# Reading a minibinder interface, swap by swap

A loop tryptophan is the most distinctive residue of this site on a metal-binding protein from Acetobacteraceae. Around it lie leucines, charged side chains and an aromatic tail. Every structure here, like every gain, loss or tie, is a computational estimate rather than a measurement.

Target sequence: MPSTPSRILPLLSICSTCRISPTPVTLTPTEGEKLYTALQDHLKTLKPSCHLQAVKCLGVCNTGCSASISMRGKWSYLLGRLKVSLAEDLLTYADLYAHSKTGLVLPSKRPASLKDMVLGRIPPYPPEEKTPDYFTS

Starting binder, with three helices: SIHFKSKADYENYKEVRRLMKEDIREYLKKNGGKLPEKQIEAFRADMKQAFAEHNPGGMFSEKQKERIFKKILREVQ

Folding the sequences together gives this model.
Amino acid sequence: MPSTPSRILPLLSICSTCRISPTPVTLTPTEGEKLYTALQDHLKTLKPSCHLQAVKCLGVCNTGCSASISMRGKWSYLLGRLKVSLAEDLLTYADLYAHSKTGLVLPSKRPASLKDMVLGRIPPYPPEEKTPDYFTS
Amino acid sequence: SIHFKSKADYENYKEVRRLMKEDIREYLKKNGGKLPEKQIEAFRADMKQAFAEHNPGGMFSEKQKERIFKKILREVQ
Repeated sequence: MPSTPSRILPLLSICSTCRISPTPVTLTPTEGEKLYTALQDHLKTLKPSCHLQAVKCLGVCNTGCSASISMRGKWSYLLGRLKVSLAEDLLTYADLYAHSKTGLVLPSKRPASLKDMVLGRIPPYPPEEKTPDYFTS
Repeated sequence: SIHFKSKADYENYKEVRRLMKEDIREYLKKNGGKLPEKQIEAFRADMKQAFAEHNPGGMFSEKQKERIFKKILREVQ
């Protein structure tokens, strides 16, 4: 039976506390906050490729802006080395992620600016049933 | 052979192979069946990076990665 296209979207979570260089915290938005705002603005004018949220910390604030992407049944990824100017590329990646069965997007298929962003990954939720050992031939 | 203790790792291994084959097949189709050495190296590096991102503990030796890649090349030709 046909399914509703684009009804289920990945969740892109942006760290709002990441700063690229030391600045007085109370005077300007963080680079993470700026990235979040840029993403919000792009999503208002583009076909949505993800749900977007801001979170205070993902634990990797000293490598540049960071984010995570997740979707039920797919690997989730912790992303770093991001910056505000990459907002549109990140949404292009989110669309590729959404169309991937497992969440895997080969590095060469990502926008070139994002080729090396992956810092880590988390296995799919829900957990798969306990299975026997698997072998290649 | 390579032993996987989890379905998630095994499915990821299979997905990397599937996507690599799709990409190489698409390249061959667009380039008259030709696969220059520079492009072979680019595909090899892409596969190695994809496995490293999902297997940073080094589940595959360098020799295993090369065997996997050679099998991919055979299967697309």

Each trial makes swaps in the parent, the best binder so far. Swapped residues always belong to the binder, and their contact partners to the target.

## 1. F4Y, L19I, M20I

Phe4 lies against the target's Tyr134 and Thr136, Leu19 against Leu104 and Leu106, and Met20 against Leu106. What do three conservative swaps do?

They are predicted to weaken binding greatly, and the variant cannot be placed reliably. An added hydroxyl or branching near the helix backbone may disturb the fit, but no single swap can be blamed.

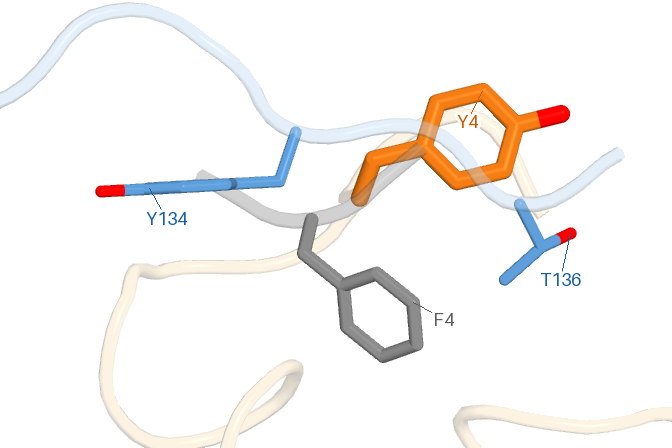
F4Y, overlaid on the parent's pose near Tyr134 and Thr136, with the old side chain gray, the new one orange and target residues blue. Throughout, dashed lines are the polar contacts of just the one model drawn; the discussion ignores those that don't recur across predictions.

## 2. V76A

Val76, in helix 3, makes no lasting contact with the target. What if it shrinks?

Predicted binding is essentially unchanged. Alanine also stays clear of the target, and the parent is kept.

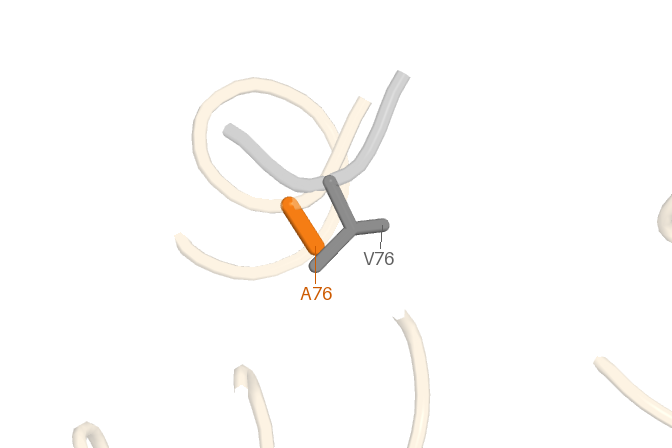
V76A, with no target residue close enough to draw.

## 3. D9Y, H54N, N55M

Asp9 and Asn55 have no regular partners, while His54, in helix 2, touches the target's Trp75 and Arg121. How does this trio fare?

It is predicted to strengthen binding and becomes the parent. Tyr9 rests against Trp75, Asn54 hydrogen-bonds to Tyr77 and touches Leu104, and Met55's backbone bonds to Arg121. The binder's Asn12 also reaches Trp75. Covering the tryptophan with a ring plausibly helps, though this trial cannot divide the credit.

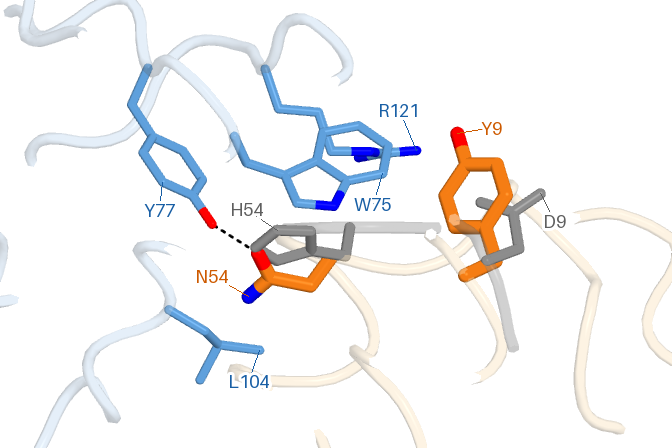
H54N and D9Y with the target's Trp75, Tyr77, Leu104 and Arg121.

## 4. D46Y

Asp46, in helix 2, hydrogen-bonds to both the backbone and side chain of the target's Ser108. What does a ring do here?

The swap is predicted to weaken binding sharply. Tyr46 touches Ser108 but makes neither bond. A compact carboxylate probably suits this small polar residue better.

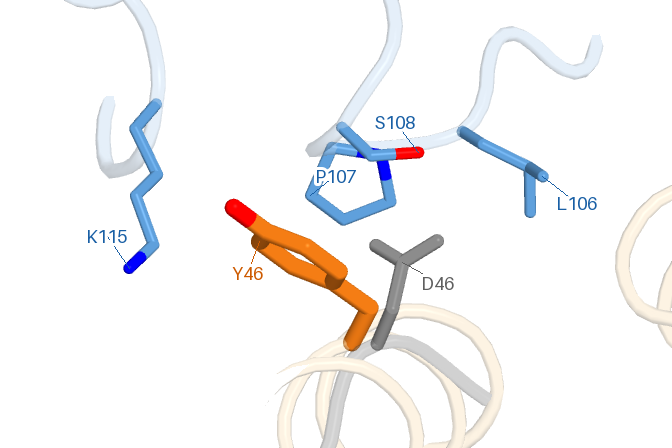
D46Y with the target's Leu106, Pro107, Ser108 and Lys115.

## 5. Y9T

Tyr9, in helix 1, rests against the target's Trp75. How does threonine compare?

It is predicted to weaken binding. Thr9, like the original aspartate, fails to engage Trp75, suggesting that the ring contributes to the gain in trial 3.

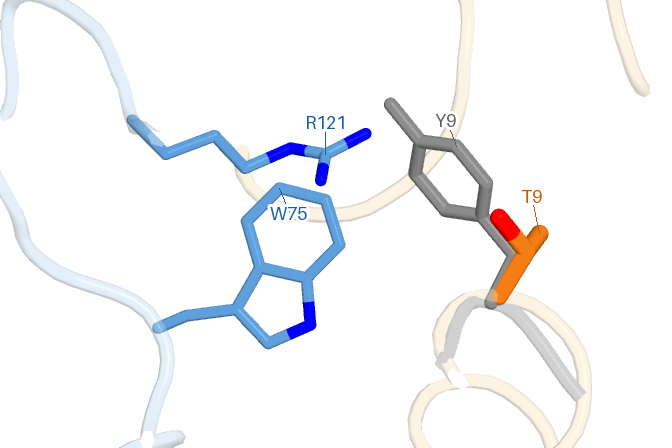
Y9T with the target's Trp75 and Arg121.

## 6. F4M, K7R, A50G

Phe4 and Lys7 meet the target's Tyr134, and Ala50 grazes Leu106 and Pro107. What follows when all three change?

Modelled binding weakens. Arg7 adds a hydrogen bond to Tyr134, but Met4 keeps only its backbone bond, losing its packing against Tyr134 and Thr136. That loss, or glycine loosening helix 2, may outweigh the addition.

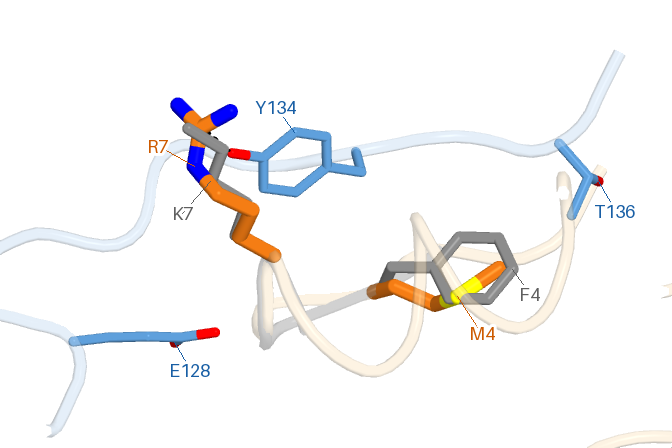
K7R and F4M with the target's Glu128, Tyr134 and Thr136.

## 7. Y10F, Y13A, E53L

Tyr10 touches the target's Tyr134, Tyr13 touches Thr136, and Glu53 forms a salt bridge with Arg110. What if all three become nonpolar?

Together they are predicted to weaken binding severely. All three contacts disappear, and the binder's Ile2 and His3 lose bonds to the tail. Any of these losses could contribute.

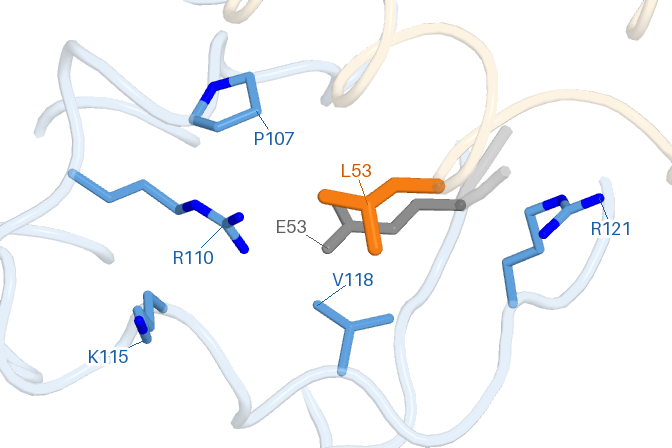
E53L with the target's Arg110, Val118 and Arg121.

## 8. E53V

Besides pairing with the target's Arg110, Glu53 touches Val118 and bonds to Arg121 through its backbone. What does valine alone do?

Predicted binding falls steeply. Val53 keeps the Val118 and Arg121 contacts but loses the salt bridge, and the binder's Gln49 releases Asp116. The missing charge is the likeliest cause, here and perhaps in trial 7.

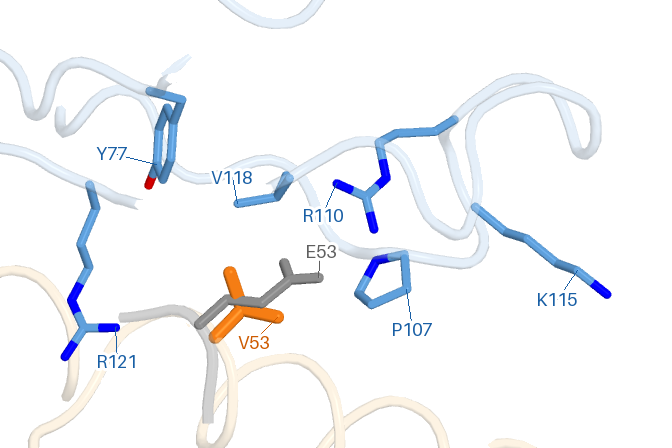
E53V with the target's Arg110, Val118 and Arg121.

## 9. H3Y, L19E, Q49A

His3 hydrogen-bonds to the target's Asp133, Leu19 touches Leu106, and Gln49 bonds to Asp116 and the Lys115 backbone. Where does this combination lead?

It is predicted to weaken binding substantially. Tyr3 touches only Phe135 and Ala49 only Pro107, while Glu19 brings a charge against Leu104. Lost hydrogen bonds and a polar group on a greasy patch may both cost something.

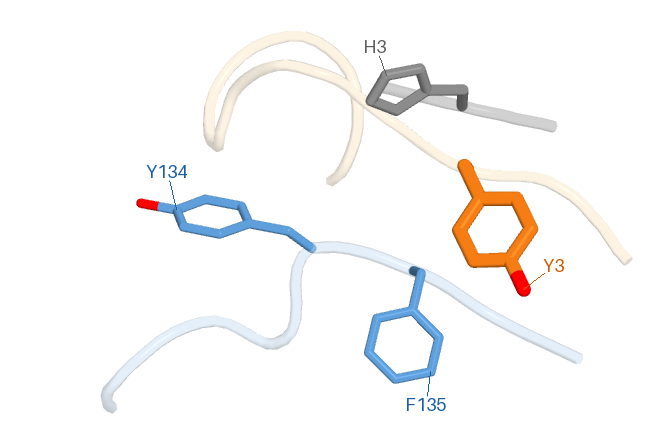
H3Y near the target's Tyr134 and Phe135, with the parent overlaid on the new pose.

## 10. S6P

Ser6, in the opening loop, only brushes the target's Glu128 and Thr131. What effect does proline have?

Binding is expected to weaken. Pro6 has no consistent partner, the binder's His3 leaves Asp133, and Phe4 loses its backbone bond to Tyr134. Proline's rigidity probably pulls the loop out of alignment.

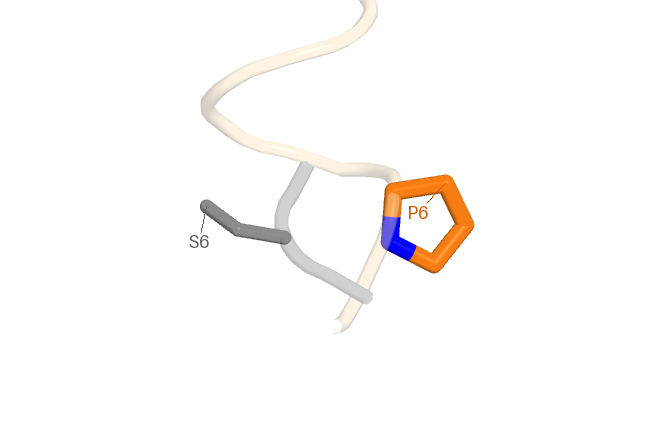
S6P, with the parent overlaid on the new pose and no target residue close enough to draw.

## 11. M20H, E26Q, E53S

Met20 touches the target's Leu106, while Glu26 and Glu53 form salt bridges with Lys109 and Arg110. How do these polar replacements perform?

They are predicted to weaken binding drastically, with no dependable placement. Losing the charge at 53 fits trial 8, although the other swaps may add to the damage.

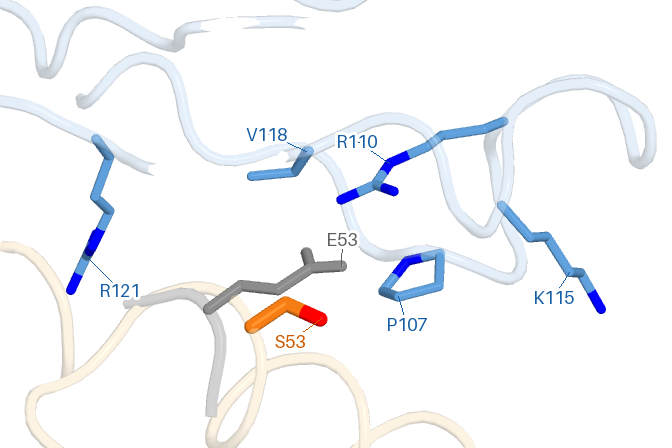
E53S with the target's Arg110, Val118 and Arg121.

## 12. E11N, L19F, N54Y

Glu11 skims the target's Lys101, Leu19 touches Leu106, and Asn54 hydrogen-bonds to Tyr77. What comes of an amide and two rings?

The set is predicted to weaken binding considerably. Yet Phe19 reaches both Leu104 and Leu106, and Tyr54 trades the Tyr77 bond for bonds to Arg110 and the Val105 backbone. Crowding is possible, but the contacts do not explain the drop.

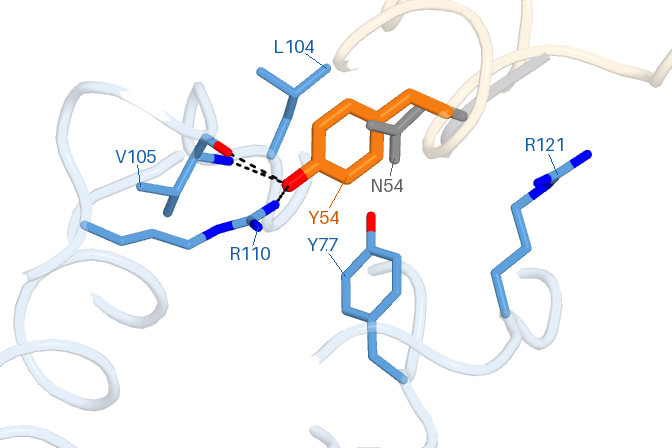
N54Y with the target's Tyr77, Leu104, Val105 and Arg110.

## 13. F4Y, K5E, E26R

Phe4 lies along the target's Tyr134, Lys5 grazes Thr131 and Asp133, and Glu26 pairs with Lys109. What do a hydroxyl and two charge reversals bring?

Predicted binding is far weaker, and the binder's position is uncertain. Both reversals could put like charges together. F4Y also appears in trial 1, making it a suspect, though it is never tested alone.

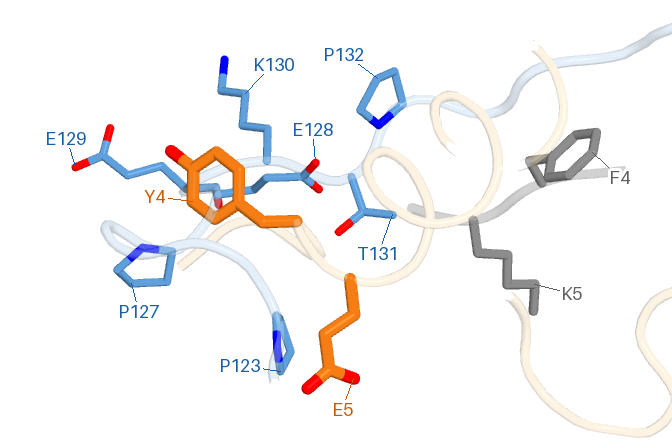
F4Y and K5E, overlaid on the parent's pose near the target's Glu128, Lys130 and Thr131.

## 14. D23S

Asp23, in helix 1, forms a salt bridge with the target's Lys109. What happens with serine?

This swap is predicted to strengthen binding and is carried forward. Ser23 only brushes Leu106 and Lys109, so new contacts do not explain the gain. Perhaps a charge beside Leu106 costs more in lost hydration than the bridge repays.

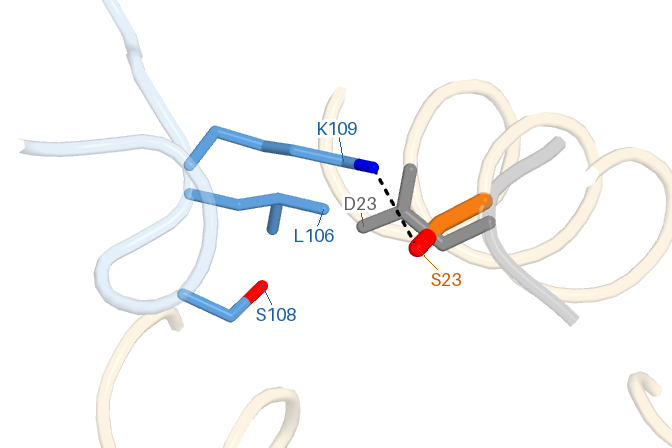
D23S with the target's Leu106, Ser108 and Lys109.

## 15. F51M

Phe51, in helix 2, does not engage the target. Does methionine change anything?

Modelled binding stays about level, so the parent remains. Met51 has no partner either, and a new backbone bond from the binder's Ala52 to Arg121 brings no evident benefit.

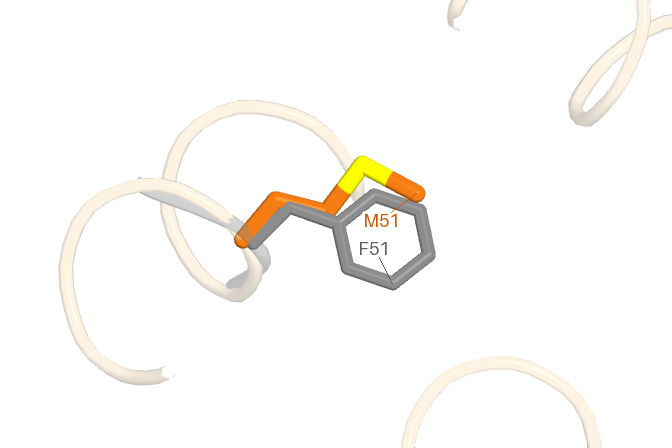
F51M, with no target residue close enough to draw.

## 16. Q49R

Gln49 touches the target's Pro107 and hydrogen-bonds to the Lys115 backbone. How does arginine behave here?

It is predicted to weaken binding. Arg49 gains a salt bridge with Asp116 but sits near the positive Lys115 and loses the backbone bond. Alanine loses that bond too in trial 9, so it may matter more than the bridge.

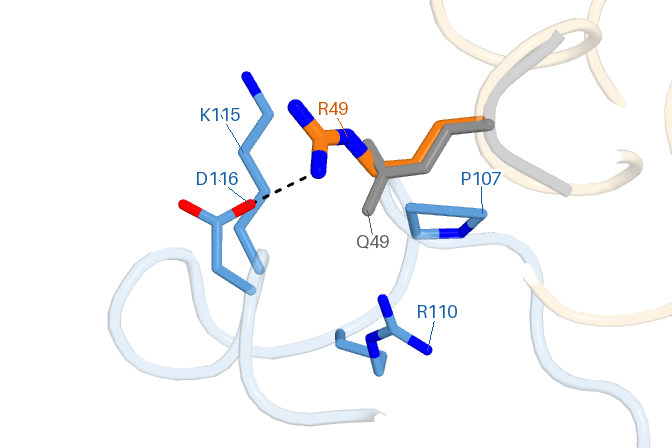
Q49R with the target's Pro107, Arg110, Lys115 and Asp116.

## 17. R17L, A42K, F51M

Arg17, in helix 1, and Ala42 and Phe51, in helix 2, have no regular target partners. What does changing them together do?

Little changes in predicted binding, and the parent is retained. The replacements also stay off the interface, which probably explains the tie.

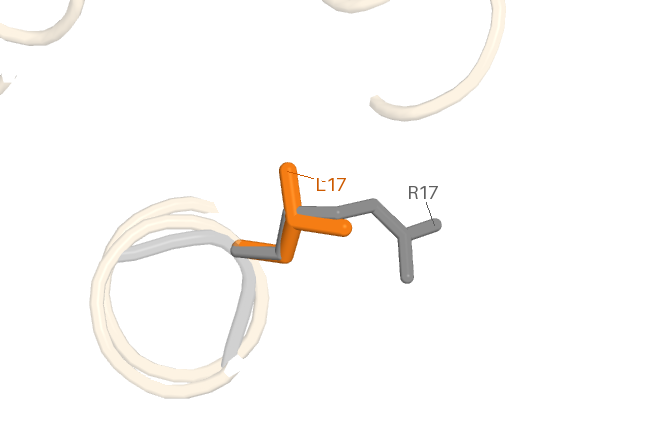
R17L, with no target residue close enough to draw.

## 18. N12Y

Asn12, in helix 1, hydrogen-bonds to the target's Trp75 and touches Leu104. What does another tyrosine do here?

It is predicted to weaken binding greatly. Tyr12 bonds to Tyr77 and the Thr102 backbone but loses the hydrogen bond to Trp75. A small amide may fit this spot more comfortably than a ring.

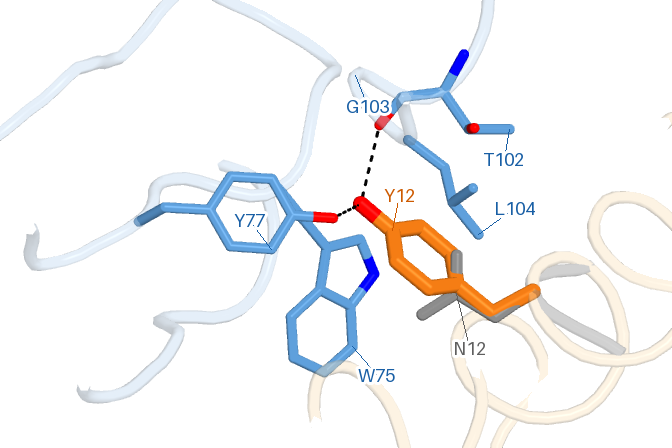
N12Y with the target's Trp75, Tyr77, Thr102 and Leu104.

## What this target wants

The best design comes from trial 14 and carries D9Y, H54N, N55M and D23S. Its modelled interface is confident, and it is predicted to bind far more strongly than the start.

Final binder: SIHFKSKAYYENYKEVRRLMKESIREYLKKNGGKLPEKQIEAFRADMKQAFAENMPGGMFSEKQKERIFKKILREVQ

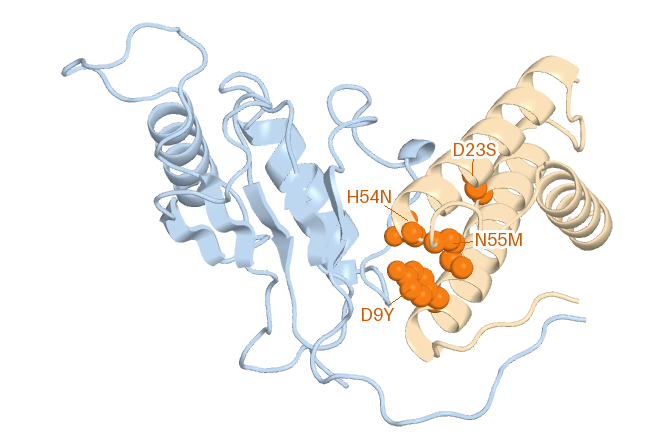
The final complex, with the target pale blue, the binder pale orange and side chains that differ from the start as orange spheres.

Around the target's Trp75, the predictions favor a ring at binder position 9 and a small amide at 12. Along helix 2, they favor Asp46 for Ser108, neutral Gln49 for the Lys115 backbone and negatively charged Glu53 for Arg110. At 23, small, neutral serine is preferred to aspartate.

Other preferences rest on combined swaps and are less certain: Asn54 for the target's Tyr77, nonpolar Leu19 and Met20 for Leu106, and His3, Phe4, Tyr10 and Tyr13 for the tail from Asp133 to Thr136.

The predictions argue against proline at binder position 6, rings at 12 or 46, arginine at 49 and losing the charge at 53. Swaps away from the interface change little, and extra contacts or salt bridges do not by themselves improve predicted binding.